# Mutating a minibinder against a cyanobacterial DUF4242 protein

The surface this binder covers is one face of a helix, together with the loop and strand that follow it. It belongs to a DUF4242 domain-containing protein from Cyanobacteriota, and the sequence used may represent a single domain of that protein. All structures and effects on binding described here are computed, and however reasonable they look, none has been measured.

Target sequence: MTRVLVEKIFDPPISEEKWNQDIEQAIPCHNAHDVRWIRSMMSRDRSRVICEFEASDAETVRRSFRKVGLPFARVWVVDVLEPVVVDDQGTIGTQGWRAGDCIELNEKSRI

Starting minibinder, 85 residues: NLSPDELLAIARQILRNAEALLKSPNATRYQFFSLLHDLYTAMRGVRKLKKASGNSAEGKRKEREAERIHRSFMATFNAYKKRKQ

Predicted starting complex, target first:
Amino acid sequence: MTRVLVEKIFDPPISEEKWNQDIEQAIPCHNAHDVRWIRSMMSRDRSRVICEFEASDAETVRRSFRKVGLPFARVWVVDVLEPVVVDDQGTIGTQGWRAGDCIELNEKSRI
Amino acid sequence: NLSPDELLAIARQILRNAEALLKSPNATRYQFFSLLHDLYTAMRGVRKLKKASGNSAEGKRKEREAERIHRSFMATFNAYKKRKQ
Repeated sequence: MTRVLVEKIFDPPISEEKWNQDIEQAIPCHNAHDVRWIRSMMSRDRSRVICEFEASDAETVRRSFRKVGLPFARVWVVDVLEPVVVDDQGTIGTQGWRAGDCIELNEKSRI
Repeated sequence: NLSPDELLAIARQILRNAEALLKSPNATRYQFFSLLHDLYTAMRGVRKLKKASGNSAEGKRKEREAERIHRSFMATFNAYKKRKQ
């Protein structure tokens, strides 16, 4: 299994109702292809979405969308790279090595 | 690796989770999508084991139970949709 992104472009922008209908319609077909939805990141004007799946490869995801009859612009395999959140007696997300002005992190907290 | 009864237990838990979501004021449609995906995985497992049993009467009975759970899930999800309209 690998992580696969799907870009969709909507002109005109997609309605919430159409988006929800499309996702629900796709579930049985995605499941049958072992394509598991992880999350989607929709632009605020709803003209573009990046969908994240787990699947065998990009072509499996393309076949799944073609089978259900839903369009897509791009499909590609990715590596997921995430920052490490460190808690060293500080507050997660508001403290630690990234707090403050746009300056480099203080190396002292690593010793 | 999972038995038909273990898969049905998973399916019943998914239905209970959907029923709990329906009662929650903060439930989202995407939580139902995730549960429905997992329900289809359990159902495919039950159908596969029915076929491996040579379509035995017990395998068919387990499949019918899984299908009943799915109908109850969809009824719960449809009730959620009406609440949000």

The target helix presents hydrophobic Ile23 and Ile27, flanked by Trp19, Asn20 and Glu24 toward one end and Pro28, Asn31 and Ala32 toward the other. Asp34 lies in the loop, and Arg36 and Trp37 in the strand.

The binder meets this surface mainly with its second helix, from Arg29 to Arg44, while Phe77 and Lys81 of its third helix reach target Glu24. Each variant is made from, and compared with, the best design so far, called the reference. The score expresses how favorable its predicted binding is.

## 1. Val46 to Ile

Changing binder Val46 to Ile leaves the score about level. This position in the second helix has no lasting contact with the target with either side chain, so the extra carbon probably has little to act on. The starting design remains the reference.

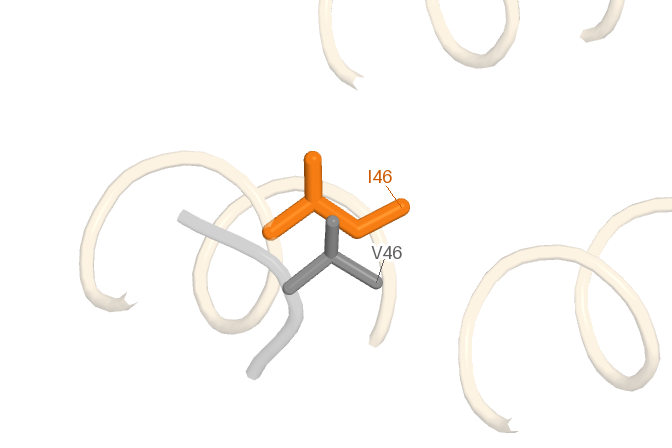
Binder Val46 to Ile, with the old side chain in gray and the new one in orange; target residues, blue in close-ups, are too distant to appear here. Throughout, dashed lines are the polar contacts of just the one model drawn; the description keeps to bonds found in a majority of the models.

## 2. Phe33 to Val

With Val in place of binder Phe33, the variant is far inferior by the score. In the reference, the ring projects from the second helix onto target Asn20, Ile23, Glu24 and Ile27. The variant cannot be placed on the target with confidence, so its contacts are unknown. Valine is hydrophobic too, but probably too short to cover this patch.

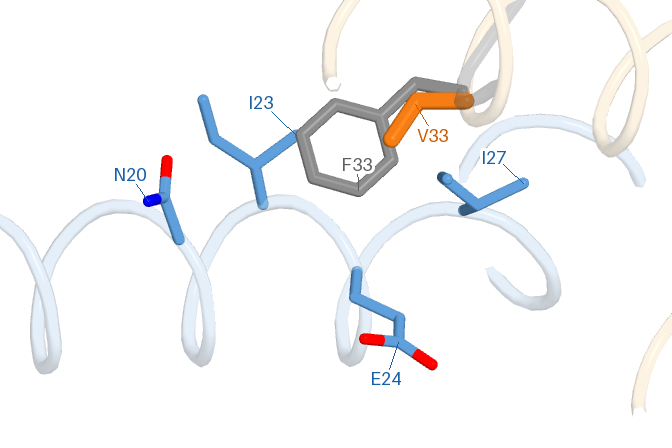
Binder Phe33 to Val, overlaid on the reference pose beside target Asn20, Ile23, Glu24 and Ile27.

## 3. Phe33 to Ala

Mutating binder Phe33 to Ala also gives a greatly inferior score. No reliable complex emerges once the ring over target Ile23 and Ile27 shrinks to a methyl group. Alanine suits helices much better than valine does, so lost packing is a likelier common explanation than a weakened helix.

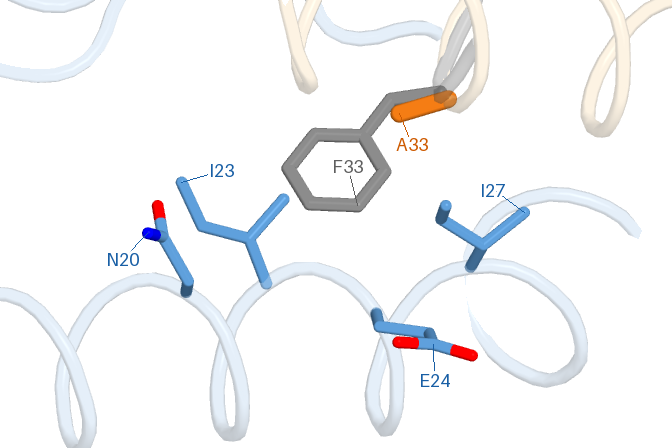
Binder Phe33 to Ala, superimposed on the reference pose with target Asn20, Ile23, Glu24 and Ile27.

## 4. His37 to Tyr

The score rates binder His37 to Tyr as far inferior. Histidine, one turn along from Phe33, rests against target Asn31 and Arg36 and makes a backbone hydrogen bond with Asn31. Tyrosine brings a longer aromatic side chain tipped with a hydroxyl, but the variant's placement is too uncertain to show why it fares badly.

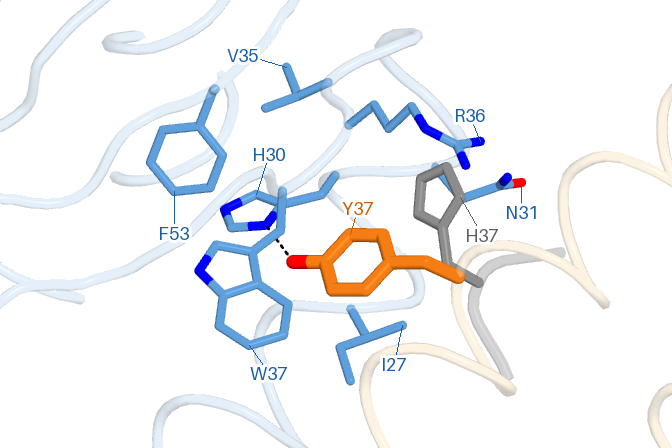
Binder His37 to Tyr among target residues including Ile27, His30, Asn31, Val35 and Arg36.

## 5. Tyr40 to Trp and Thr41 to Gln

Together, binder Tyr40 to Trp and Thr41 to Gln are much inferior by the score. In the reference's second helix, Tyr40 lies over target Ile27, Pro28 and Asn31, and Thr41 hydrogen bonds to Asn31. The variant has no dependable binding arrangement. Both replacements are larger and may crowd Asn31, though their effects cannot be separated.

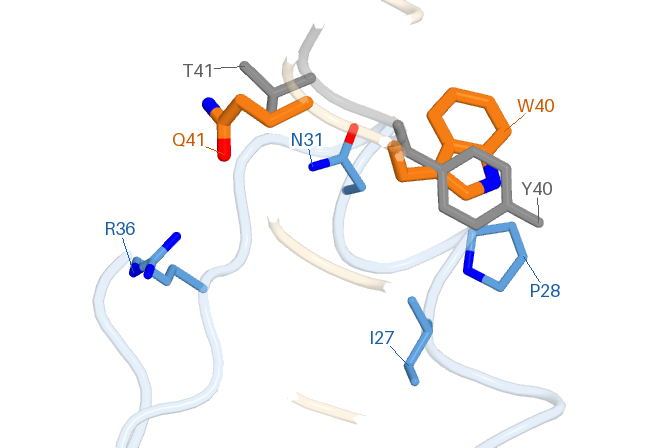
Binder Tyr40 to Trp and Thr41 to Gln, with target Ile27, Pro28, Asn31 and Arg36.

## 6. Tyr30 to Leu and Thr41 to Leu

A far inferior score follows from binder Tyr30 to Leu and Thr41 to Leu. Tyr30, early in the second helix, hydrogen bonds to target Trp19 and Asn20 and leans on target Trp37. Leucine side chains can supply neither those bonds nor the one from Thr41 to target Asn31. That may be why no convincing complex is predicted, but either mutation could be responsible.

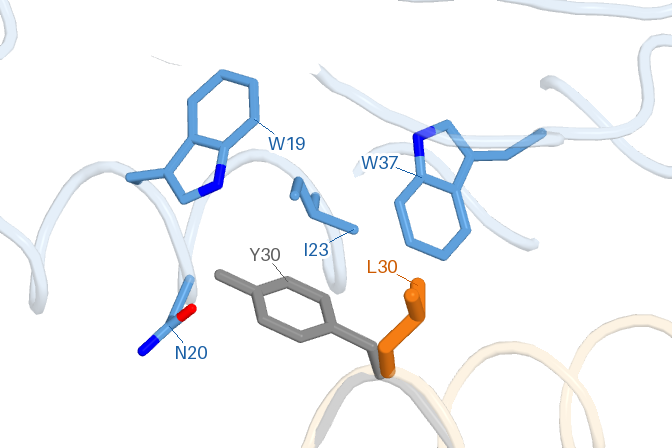
Binder Tyr30 to Leu, overlaid on the reference pose near target Trp19, Asn20, Ile23 and Trp37.

## 7. His37 to Lys and Met74 to Arg

Pairing binder His37 to Lys with Met74 to Arg makes the design inferior by the score. Lys37 keeps the backbone hydrogen bond with target Asn31 but gives up histidine's packing against Asn31 and Arg36. In the third helix, Arg74 forms a salt bridge with target Glu24, which methionine only grazes.

Elsewhere, binder Tyr30 loses its hydrogen bond to target Asn20, and binder Asp38 its salt bridge with target Arg36. The new charge pair apparently fails to offset the combined losses.

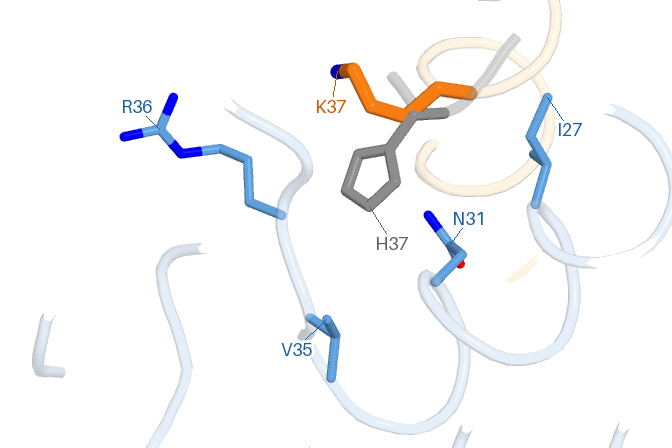
Binder His37 to Lys beside target Ile27, Asn31, Val35 and Arg36.

## 8. Phe33 to His

Binder Phe33 to His proves far inferior by the score. The variant's position on the target is unresolved. Histidine retains a flat ring, but a smaller and more polar one, which is probably a poor partner for target Ile23 and Ile27.

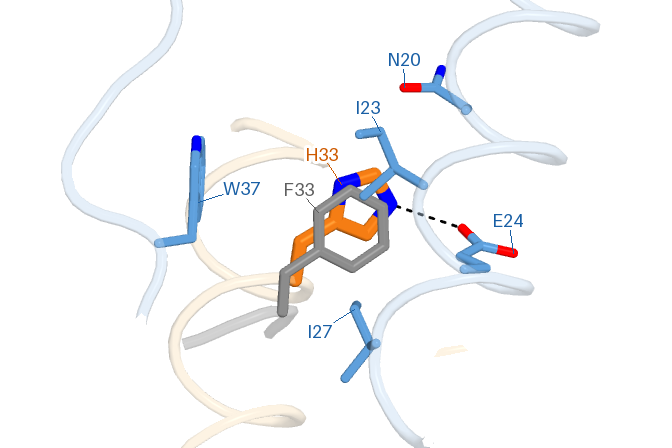
Binder Phe33 to His, with target Asn20, Ile23, Glu24, Ile27 and Trp37.

## 9. His37 to Trp

Mutating binder His37 to Trp yields a design far superior by the score. Tryptophan preserves the backbone hydrogen bond with target Asn31 and the packing against Asn31 and Arg36, and it also reaches His30 and Val35. Its broad double ring thus spans the target's helix, loop and strand.

This wider coverage plausibly explains the gain, which comes even though binder Asp38 loses its salt bridge with target Arg36. Since tyrosine does poorly here, the shape of the ring seems to matter as well as its size. This variant becomes the reference.

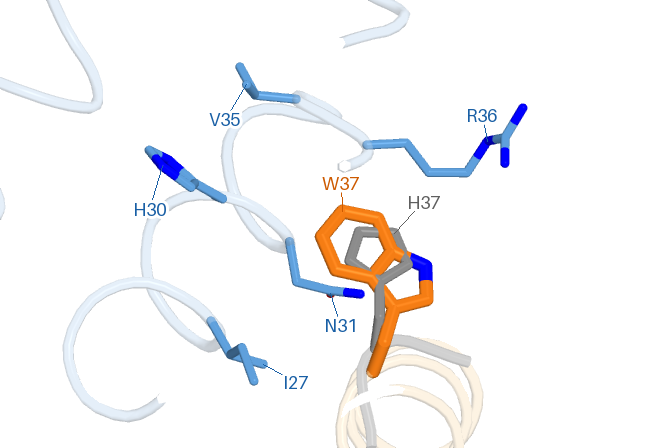
Binder His37 to Trp beside target Ile27, His30, Asn31, Val35 and Arg36.

## 10. Tyr40 to Ile and Arg44 to Leu

Against the new reference, binder Tyr40 to Ile with Arg44 to Leu scores as far inferior. Ile40 still meets target Asn31 but no longer covers Ile27 and Pro28. Arg44, a turn further along, hydrogen bonds to both the side chain and backbone of target Asn31, lies against Asn31 and Ala32, and forms a salt bridge with Asp34. Leucine merely brushes Asn31 and Ala32. Packing and polar bonds disappear together, so the cost cannot be assigned to one mutation.

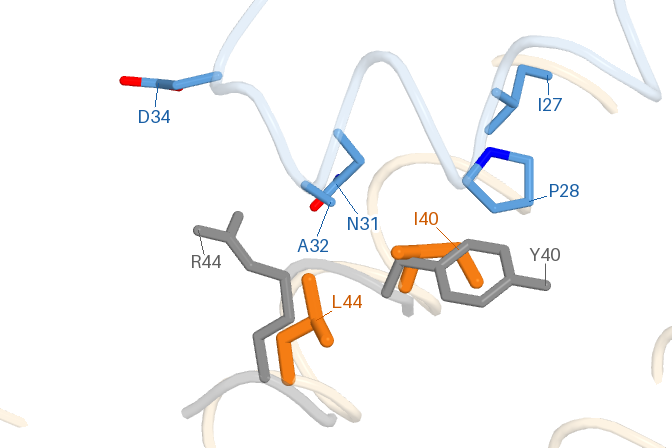
Binder Tyr40 to Ile and Arg44 to Leu, with target Ile27, Pro28, Asn31, Ala32 and Asp34.

## 11. Phe33 to Met and Trp37 to Leu

The variant combining binder Phe33 to Met and Trp37 to Leu is greatly inferior by the score. The two rings it removes cover target residues from Asn20 to Arg36, and without them there is no trustworthy model of the complex. Both replacements are hydrophobic, which suggests that this property is insufficient at one or both positions.

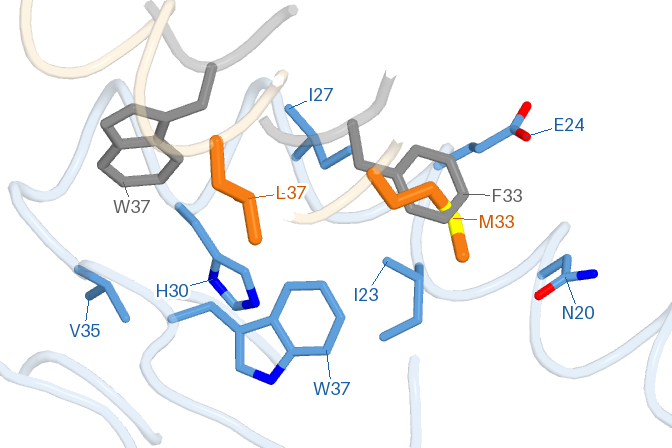
Binder Phe33 to Met and Trp37 to Leu, with target residues including Ile23, Ile27, His30 and Val35.

## 12. Trp37 to Asp

Binder Trp37 to Asp comes out inferior by the score. Aspartate keeps the backbone hydrogen bond with target Asn31 and adds another hydrogen bond to that residue, but the packing across His30, Asn31, Val35 and Arg36 is gone. A surface hydrogen bond must compete with water, and here it seems worth less than the ring's coverage.

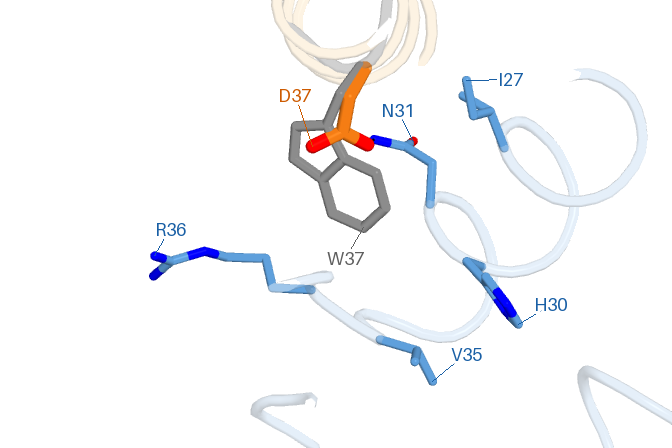
Binder Trp37 to Asp near target Ile27, His30, Asn31, Val35 and Arg36.

## 13. Phe33 to Leu

By the score, binder Phe33 to Leu is far inferior. Leucine still contacts target Ile23, Glu24 and Ile27 but misses Asn20, and binder Tyr30 loses its hydrogen bond to target Trp19. Phenylalanine may therefore both fill its own patch and help seat its neighbor, a reminder that a mutation can disturb contacts beyond its own.

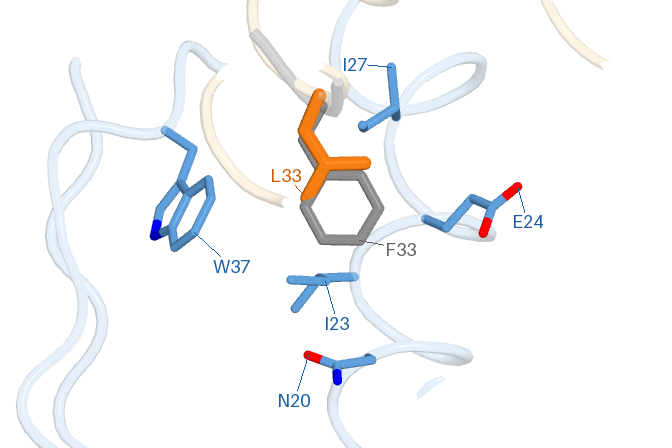
Binder Phe33 to Leu against target Asn20, Ile23, Glu24, Ile27 and Trp37.

## 14. Lys81 to Tyr

Changing binder Lys81 to Tyr produces a much inferior score. Lysine forms a salt bridge from the third helix to target Glu24, whereas uncharged tyrosine hardly reaches it. Binder Arg29 gains a salt bridge with target Glu16, but this apparently cannot stand in for the lost one.

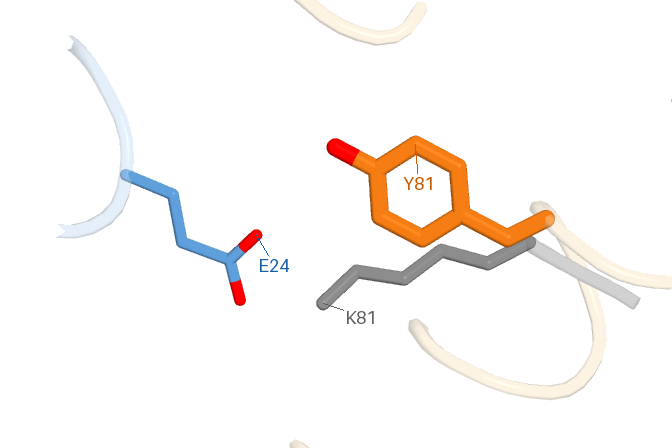
Binder Lys81 to Tyr beside target Glu24.

## 15. Ser24 to Asp and Arg29 to Tyr

Binder Ser24 to Asp together with Arg29 to Tyr is superior by the score. Position 24 sits in a binder loop and has no persistent target contact before or after. At position 29, near the start of the second helix, tyrosine rests on target Asn20 as arginine does. The contacts do not explain the gain, and neither mutation can be credited alone. Both are carried forward, with Trp37, in the new reference.

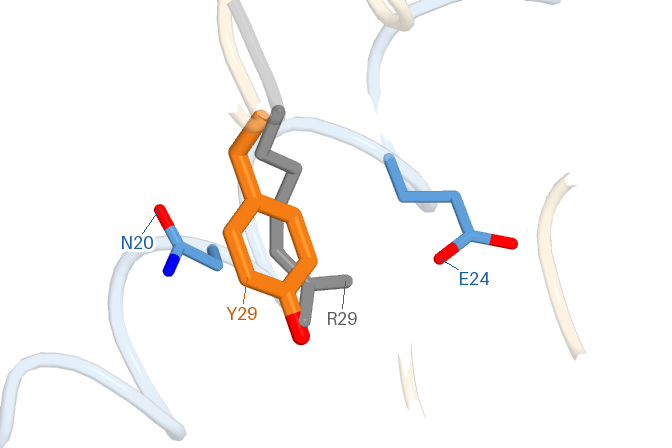
Binder Arg29 to Tyr, with target Asn20 and Glu24.

## 16. Trp37 to Lys

Taking binder Trp37 to Lys leaves the design far inferior by the score. Only the backbone hydrogen bond with target Asn31 survives. A narrow, flexible chain probably cannot replace the ring's packing, and its positive charge may be unwelcome near target Arg36. Since negatively charged aspartate also loses ground, missing coverage is the simpler shared explanation.

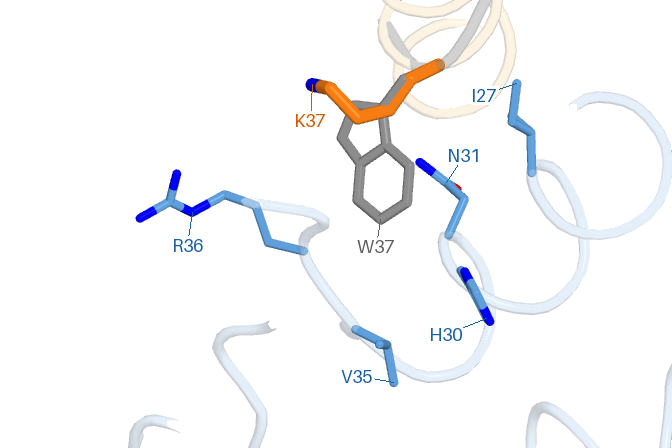
Binder Trp37 to Lys among target Ile27, His30, Asn31, Val35 and Arg36.

## 17. Tyr29 to Asn

Binder Tyr29 to Asn is roughly equivalent by the score. The smaller, polar side chain still lies against target Asn20, suggesting that this contact does not require an aromatic ring. The reference keeps Tyr29.

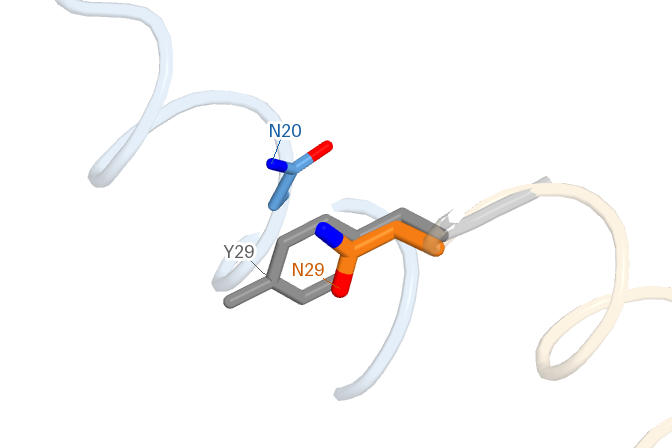
Binder Tyr29 to Asn next to target Asn20.

## 18. Tyr29 to Phe and Gly59 to Ala

With binder Tyr29 to Phe and Gly59 to Ala, the score is essentially unchanged. Phenylalanine maintains the contact with target Asn20 without a hydroxyl, and position 59, in the third helix, has no steady partner on the target in either form. Neither mutation is kept.

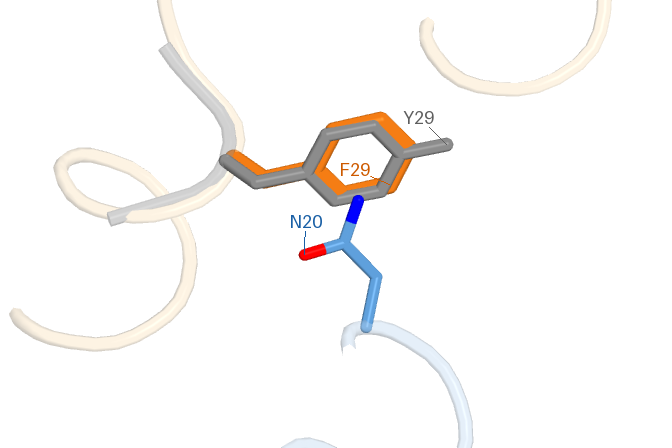
Binder Tyr29 to Phe next to target Asn20.

## The final design

The best design is variant 15, which carries Ser24 to Asp, Arg29 to Tyr and His37 to Trp. It is far superior to the starting design by the score, and its interface is predicted with confidence.

Final sequence: NLSPDELLAIARQILRNAEALLKDPNATYYQFFSLLWDLYTAMRGVRKLKKASGNSAEGKRKEREAERIHRSFMATFNAYKKRKQ

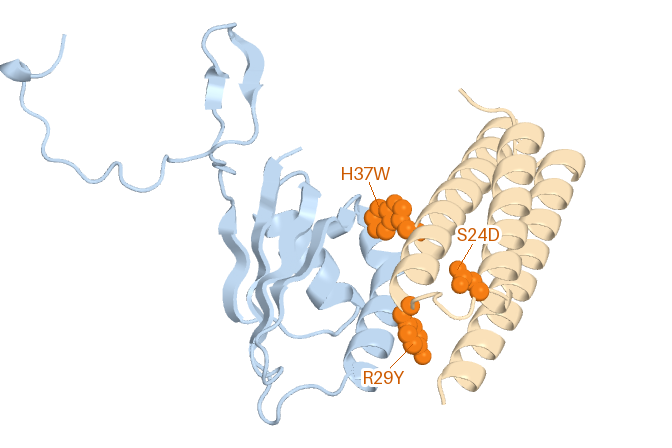
The final complex, with the target in pale blue, the binder in pale orange and the side chains that differ from the start as orange spheres.

## What this target wants from a binder

The predictions favor two large rings on successive turns of the binder's second helix. Position 33 prefers phenylalanine over target Ile23 and Ile27, with Ala, Val, Leu and His all far inferior. Position 37 prefers tryptophan, spread across target His30, Asn31, Val35 and Arg36. Histidine, tyrosine and the charged residues tried there all fall short.

Around these rings, the favored design has well-matched polar groups: binder Tyr30 at target Trp19, binder Tyr40, Thr41 and Arg44 around target Asn31, and Arg44 also paired with target Asp34. These positions are only mutated in pairs, so their individual importance is less certain. The evidence is more direct for binder Lys81, whose positive charge faces target Glu24. Binder Leu36 and Phe77 add packing but are untested.

Binder position 29 accepts several side chains, and the modest changes at 46 and 59 appear neutral. Overall, the predictions argue against shrinking the central rings, trading their coverage for an extra polar bond, or replacing the surrounding hydrogen-bonding and charged groups with hydrophobic ones.